A tyrosine on the long helix of the target, a ubiquitin-like domain-containing protein from Polyphaga, marks the middle of the binding site. On one side of it runs a largely hydrophobic helical face, and on the other lies a more polar patch of loops, strands and short helices. The binder is a 75-residue minibinder whose two helices lie along both regions.

Target sequence: MTDTFKVNIKIRRFDLNDKPEFEVKQIDINPNLDYNSLRQFLYSYFGLKEEDDKVIKIRNQNLILVPLTNLTEVNSSDNFFIIDIAKIQDTTRSTVNLQDAYLDAVRQKIKNMESRVAKVESLMPQIQLRRQAHMEETVQNMSTRVAFLNKRIDDLTPPQWKSKMPVTIS

Starting binder: GPEEEAEAVRTILEAFQRELRRIQKELKHFQQQENEELARAGDPERLAKLNAAIGSLLAQIANLQERVARLLAAL

Computed backbone of the complex, before any changes:
Amino acid sequence: MTDTFKVNIKIRRFDLNDKPEFEVKQIDINPNLDYNSLRQFLYSYFGLKEEDDKVIKIRNQNLILVPLTNLTEVNSSDNFFIIDIAKIQDTTRSTVNLQDAYLDAVRQKIKNMESRVAKVESLMPQIQLRRQAHMEETVQNMSTRVAFLNKRIDDLTPPQWKSKMPVTIS
Amino acid sequence: GPEEEAEAVRTILEAFQRELRRIQKELKHFQQQENEELARAGDPERLAKLNAAIGSLLAQIANLQERVARLLAAL
């Protein structure tokens, strides 16, 4: 498909082996797939049926659990993903830990973003004061130039015209 | 100068908006995926706890989005 892109993956089949080794592959992903279509594609790719009670868990290169749809991000900063396939009953205890690790990663991103937003909030008054001062200086300089030009025109205007022709430049 | 400084801040704030939208989208997809798996596993108590935690994070993201919008409006 001309609108697909290649994604590097490392696969472990815990559904087939108690101690699986990583199988490294590239897969072609359509970036326009929604969640349901992507899930069906992955199940088909790995030969999984819905009734098999198997789950696909994807982690990024930092080992953090992420949603399947991260595979469709064309400009992702992740160089590869880890895909673990396991029976749903085998994931019950570990699922909570993986979920909590993801939520902790999101909390850290939010905390970092809050700090950055607060920093800009604290700087904004000074930025606006500098903008206002610069604007006022510019207006004053223009007013001075206009006053000078008006005086220059008045000095060059013959006396008989001064009473009849107000000259203003603003 | 002051106007270049303001434009640099606008660029930073627009980057914040994009990052917040990306986090929000990712978190919503995560919620969809994990809710489906927890429903299949028959674990409604964990599903409720997960959704409460995600809801809290989404509210924090919305608060940051509003603050960034106010900063952009002030420029």

All structures and binding effects here, however plausible, are computed and not measured. Each candidate adds mutations to the best design so far and is compared with it. Mutated positions always belong to the binder.

Carrying Glu34 to Pro and Arg40 to Gln, the binder forms a predicted interaction that roughly matches that of the starting design. Glu34 loses its salt bridge to target Lys57 and its hydrogen bond to Gln99. Arg40 hydrogen-bonds to the target's Tyr43 and Lys54 backbone and rests on Ile88, whereas Gln40 only grazes Tyr35. Moving a positive charge away from target Arg39 may offset some of these losses. Neither mutation is kept.

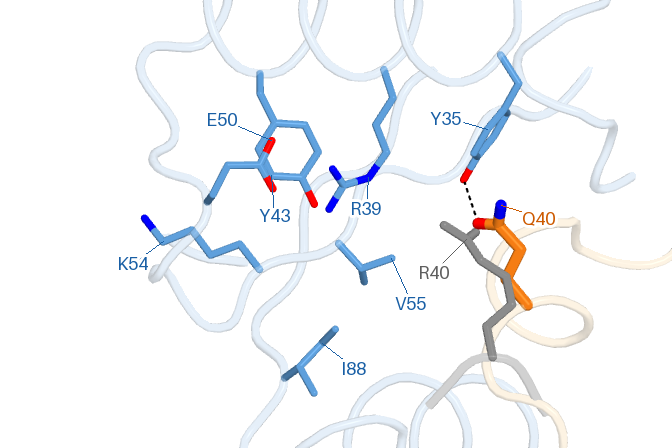
Arg40 to Gln near target Tyr35, Arg39, Tyr43 and Ile88, with the old side chain gray, the new one orange and target residues blue. Throughout, dashed lines are the polar contacts of just the one model drawn; only those that persist from model to model count as bonds in the text.

The next candidate combines Leu57 to Arg with Leu64 to Val, and its predicted hold on the target is far looser. Both leucines sit on the second helix, Leu57 against target Val106, Arg107 and Ile110, and Leu64 against Met113, Glu114 and Val117. The variant cannot be placed reliably. A positive charge beside Arg107 and a shorter side chain at 64 could each spoil this hydrophobic seam, and the pair is dropped.

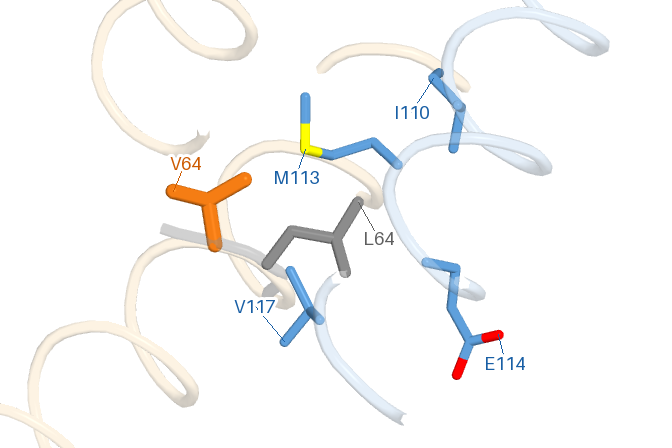
Leu64 to Val, overlaid on the earlier pose, with target Ile110, Met113, Glu114 and Val117.

Lys in place of Leu50 lowers the predicted affinity. On the second helix, Leu50 lies against target Gln99. The lysine trades that contact for a salt bridge to Asp100, and binder Arg46 loses touch with target Val96 and Gln99. An exposed ion pair seems to be poor compensation for this packing, so Leu50 stays.

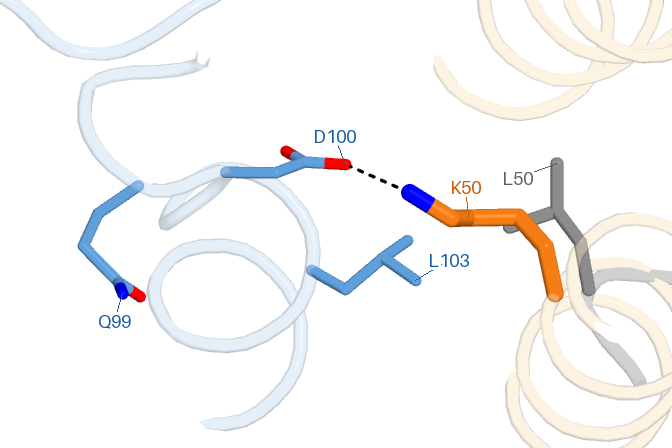
Leu50 to Lys with target Gln99, Asp100 and Leu103.

In the calculations, Gln60 to Met together with Arg67 to Tyr weakens binding greatly. Gln60 only brushes target Ile110, but Arg67 lies across Val117 and forms salt bridges with Glu114 and Glu121. No dependable pose emerges for this candidate, which is set aside. Losing the charge between two glutamates is the likelier cause, although neither mutation is tested alone.

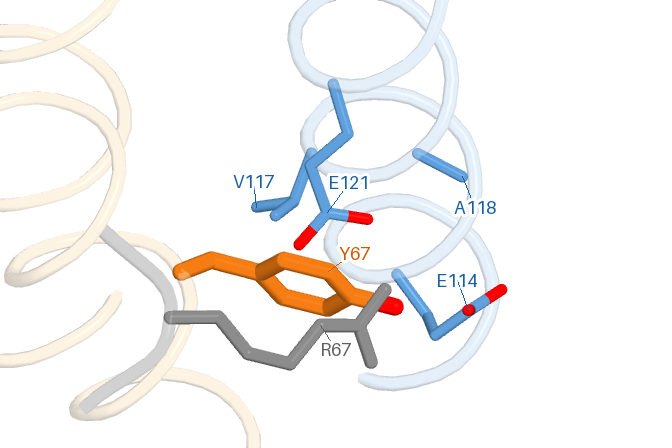
Arg67 to Tyr, overlaid on the earlier pose, with target Glu114, Val117 and Glu121.

When Arg46 to Gln is introduced, predicted binding improves. At the start of the second helix, the glutamine keeps the arginine's contact with target Val96 and its hydrogen bond to Gln99, while giving up a salt bridge to Asp100. That bridge appears dispensable, but the contacts do not explain the gain. This becomes the best design so far.

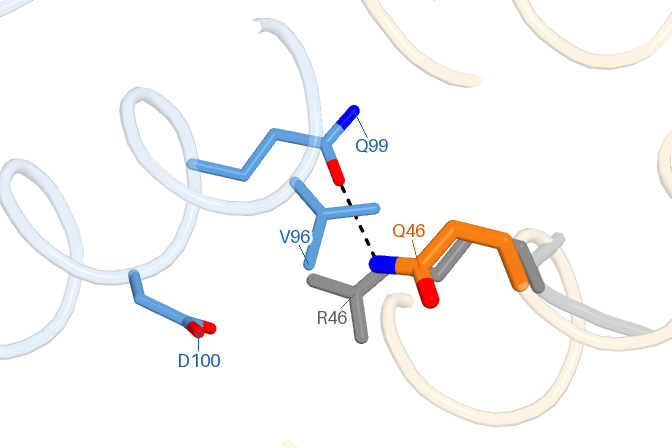
Arg46 to Gln with target Val96, Gln99 and Asp100.

The variant with Glu26 to Ile and Asp43 to Asn is predicted to bind worse. On the first helix, Glu26 hydrogen-bonds to target Asn70 and to Tyr102, the central tyrosine. Isoleucine can make neither bond and touches only Pro67. In the binder's connecting loop, Asp43 has no lasting contact and Asn43 just reaches target Thr92. The lost hydrogen bonds probably matter most, though the mutations are not separated, and both are discarded.

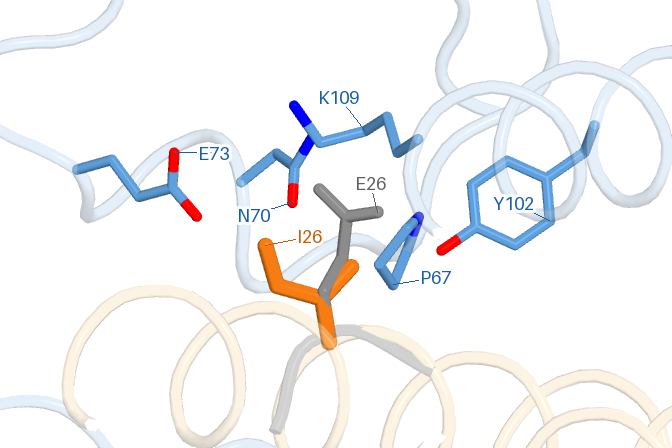
Glu26 to Ile with target Pro67, Asn70, Glu73, Tyr102 and Lys109.

With Arg40 to Ala and Gln46 to Ala, the modelled interaction is much weaker than that of the best design so far. Ala40 loses the hydrogen bonds to the target's Tyr43 and Lys54 backbone and scarcely reaches Ile88. Ala46 lets go of Val96 and Gln99. Since the earlier candidate with Gln40 tolerates losing the same arginine bonds, the damage may come from position 46 or from trimming both sides of the turn at once. Neither alanine is kept.

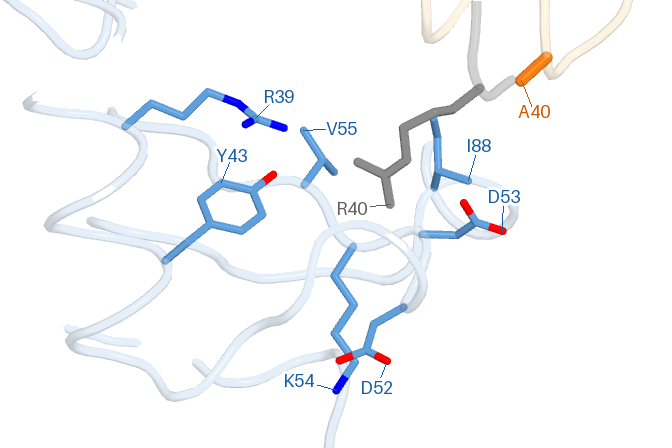
Arg40 to Ala with target Arg39, Tyr43, Lys54 and Ile88.

Changing His29 to Asp leaves the predicted hold neither tighter nor looser. Like the histidine, the aspartate sits on the first helix against target Pro67 and Thr69 and hydrogen-bonds to Thr69, so either polar side chain seems able to do the job. Binder Gln32 gains a hydrogen bond to target Asn36, but the best design so far is unchanged.

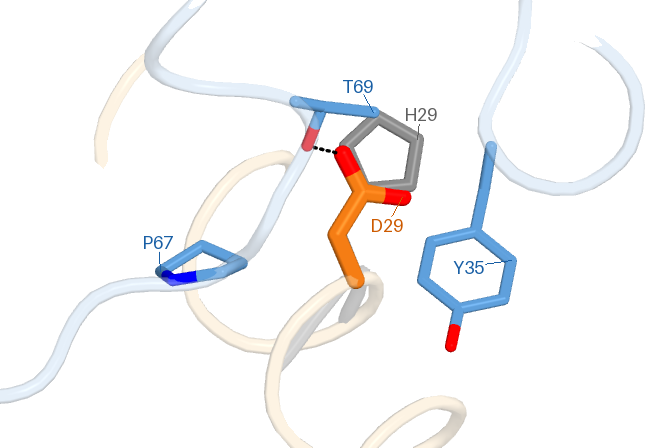
His29 to Asp with target Tyr35, Pro67 and Thr69.

Leu38 to His reduces the computed affinity. Late in the first helix, Leu38 makes only glancing contact with target Gln99, and histidine adds a hydrogen bond to it. However, binder Gln33 comes away from target Pro67, Glu34 stops packing against Gln99, and Arg40 loses its bond to Tyr43. The new bond appears to come at its neighbours' expense, and Leu38 is retained.

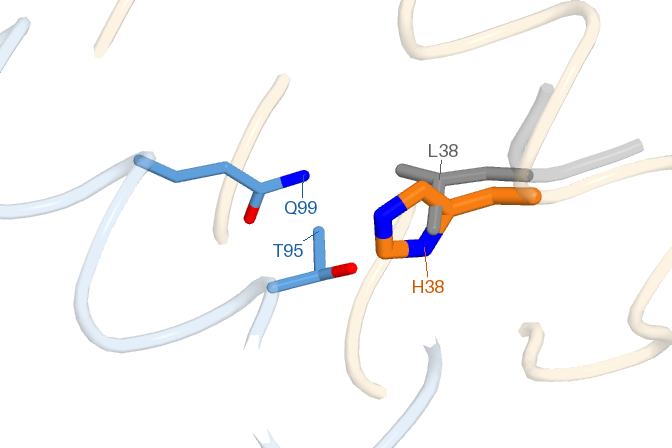
Leu38 to His with target Thr95 and Gln99.

His29 to Asp, now paired with Ala41 to Arg, is predicted to strengthen binding. Asp29 again preserves the histidine's contacts. At the end of the first helix, Ala41 touches only target Ile88, whereas arginine hydrogen-bonds to the Ile88 backbone and to Thr91, Thr92 and Thr95. Because Asp29 alone makes little difference, the gain most likely comes from this network, despite the like charge of nearby target Lys57. Both mutations join Gln46 in the best design so far.

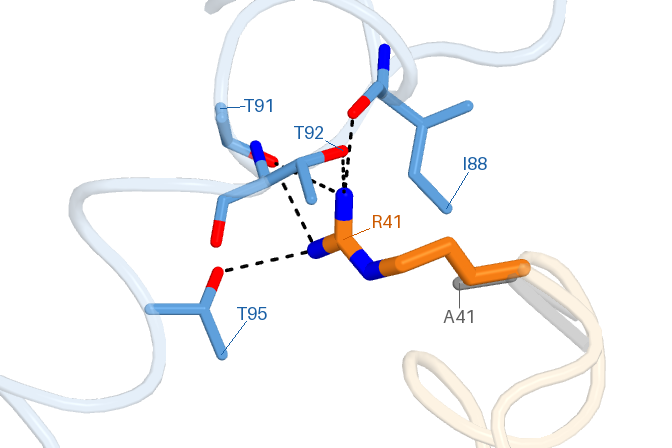
Ala41 to Arg with target Ile88, Thr91, Thr92 and Thr95.

When Leu71 to His is added, modelled binding is essentially unchanged. Near the end of the second helix, Leu71 nestles against target Val120, Glu121 and Met124. Histidine contacts only Glu121 but hydrogen-bonds to it, plausibly an even exchange at the margin of the hydrophobic face. The leucine stays.

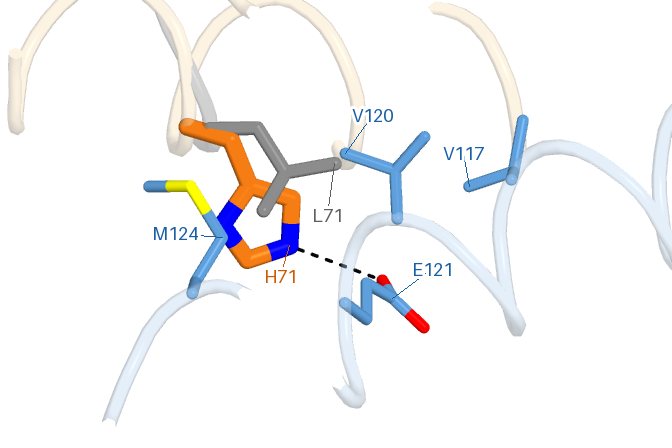
Leu71 to His with target Val117, Val120, Glu121 and Met124.

The Arg22 to Ile, Leu75 to Ile variant is expected to bind the target worse. On the first helix, Arg22 forms a salt bridge with target Glu73, while Ile22 finds no stable partner. At the binder's C-terminus, Ile75 reproduces the leucine's contact with target Met124 and its backbone hydrogen bond to Arg131. This points to position 22 as the source of the loss, and the pair is not adopted.

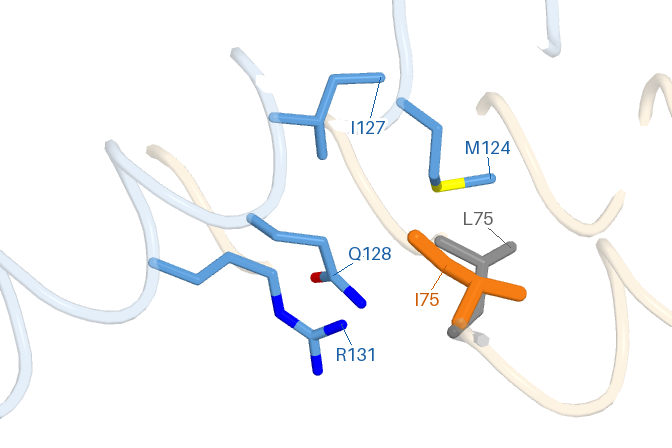
Leu75 to Ile with target Met124, Ile127, Gln128 and Arg131.

Carrying Arg22 to Asn, the binder forms a far weaker predicted interaction than the best design so far. The salt bridge to target Glu73 disappears, and Asn22 instead lies against target Asp34 and Tyr35, hydrogen-bonding to the Tyr35 backbone. Binder Glu26 also leaves target Asn70 and meets Tyr35, suggesting a shifted pose. Arg22 may help hold the two proteins in register, and it is retained.

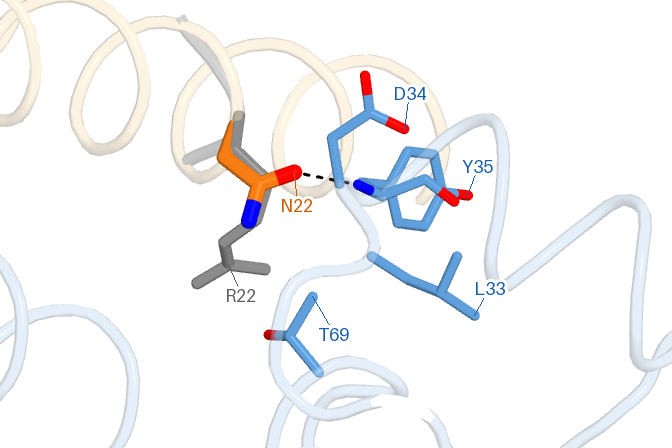
Arg22 to Asn, with the earlier binder overlaid on the new pose, near target Leu33, Asp34, Tyr35 and Thr69.

With Pro2 to Asp and Glu3 to Asp, the computed grip on the target is about the same. At the N-terminal tip, Asp2 rests against target Arg130, Arg131 and His134 as proline does, while the shorter Asp3 loses the salt bridge to Arg131. Extra negative charge near these arginines may compensate, or the tip may simply contribute little. Neither mutation is carried forward.

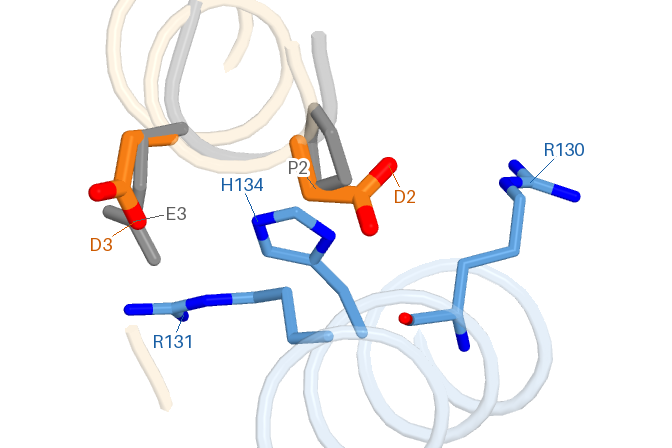
Pro2 to Asp and Glu3 to Asp with target Arg130, Arg131 and His134.

Pro2 to Glu combined with Gln46 to Arg keeps the predicted affinity roughly level. Glu2 takes over the proline's contacts, and Arg46 restores the salt bridge to target Asp100 while still touching Val96 and Gln99. The earlier advantage of glutamine does not show here, perhaps because Glu2 or the intervening mutations mask it. Pro2 and Gln46 remain.

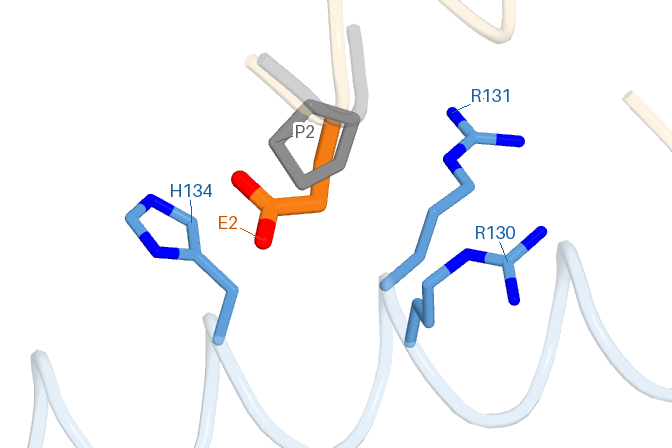
Pro2 to Glu with target Arg130, Arg131 and His134.

Leu75 to Ile on its own is predicted to leave binding about where it is. Isoleucine covers target Met124 as leucine does, and the hydrogen bond to Arg131 uses the binder's backbone. This supports attributing the earlier paired loss to Ile22. The mutation is not kept.

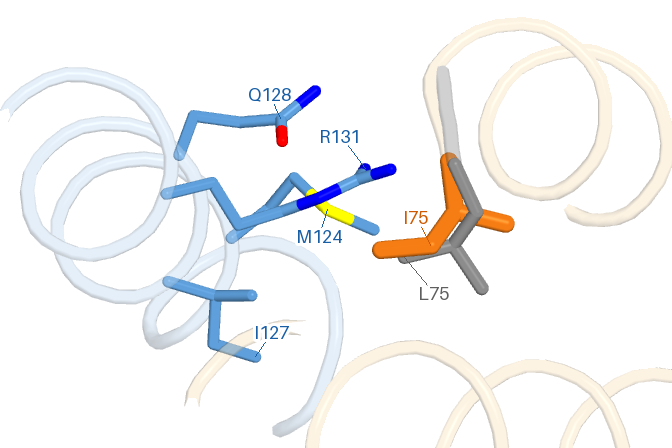
Leu75 to Ile alone, with target Met124, Ile127, Gln128 and Arg131.

The best design overall carries His29 to Asp, Ala41 to Arg and Arg46 to Gln. It is predicted to bind far better than the starting design, with a confidently modelled interface.

Final binder: GPEEEAEAVRTILEAFQRELRRIQKELKDFQQQENEELARRGDPEQLAKLNAAIGSLLAQIANLQERVARLLAAL

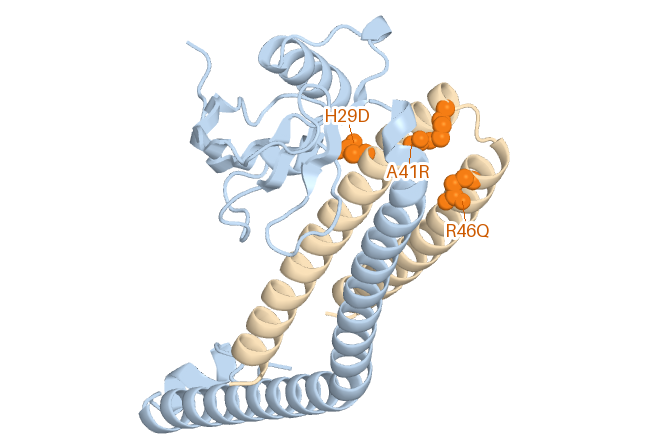
The final complex, with the target pale blue, the binder pale orange and the side chains that differ from the start as orange spheres.

Against this target, the predictions favor a continuous hydrophobic stripe along the long helix, from target Val106 through Ile110, Met113 and Val117 to Val120. Binder Leu57, Ile61 and Leu64 supply much of it, together with Phe16, while Phe30 covers target Pro67 and Tyr102. Apart from the Leu57 and Leu64 pair, this rests on modelled contacts alone.

Around that stripe, the favored side chains are polar and matched to their partners. Binder Arg22 pairs with target Glu73, Arg41 reaches the threonines at 91, 92 and 95, and Gln46 meets Val96 and Gln99. Paired mutations also suggest keeping Glu26 by target Asn70 and Tyr102, and Arg67 between Glu114 and Glu121. Binder positions 2, 3, 29, 71 and 75 tolerate the substitutions tried.

The predictions argue against charging and shortening the core leucines, removing the charge at 22, or cutting both 40 and 46 back to alanine. They also disfavor replacing Leu38 or Leu50 for a single new polar contact, since in both cases neighbouring contacts are lost.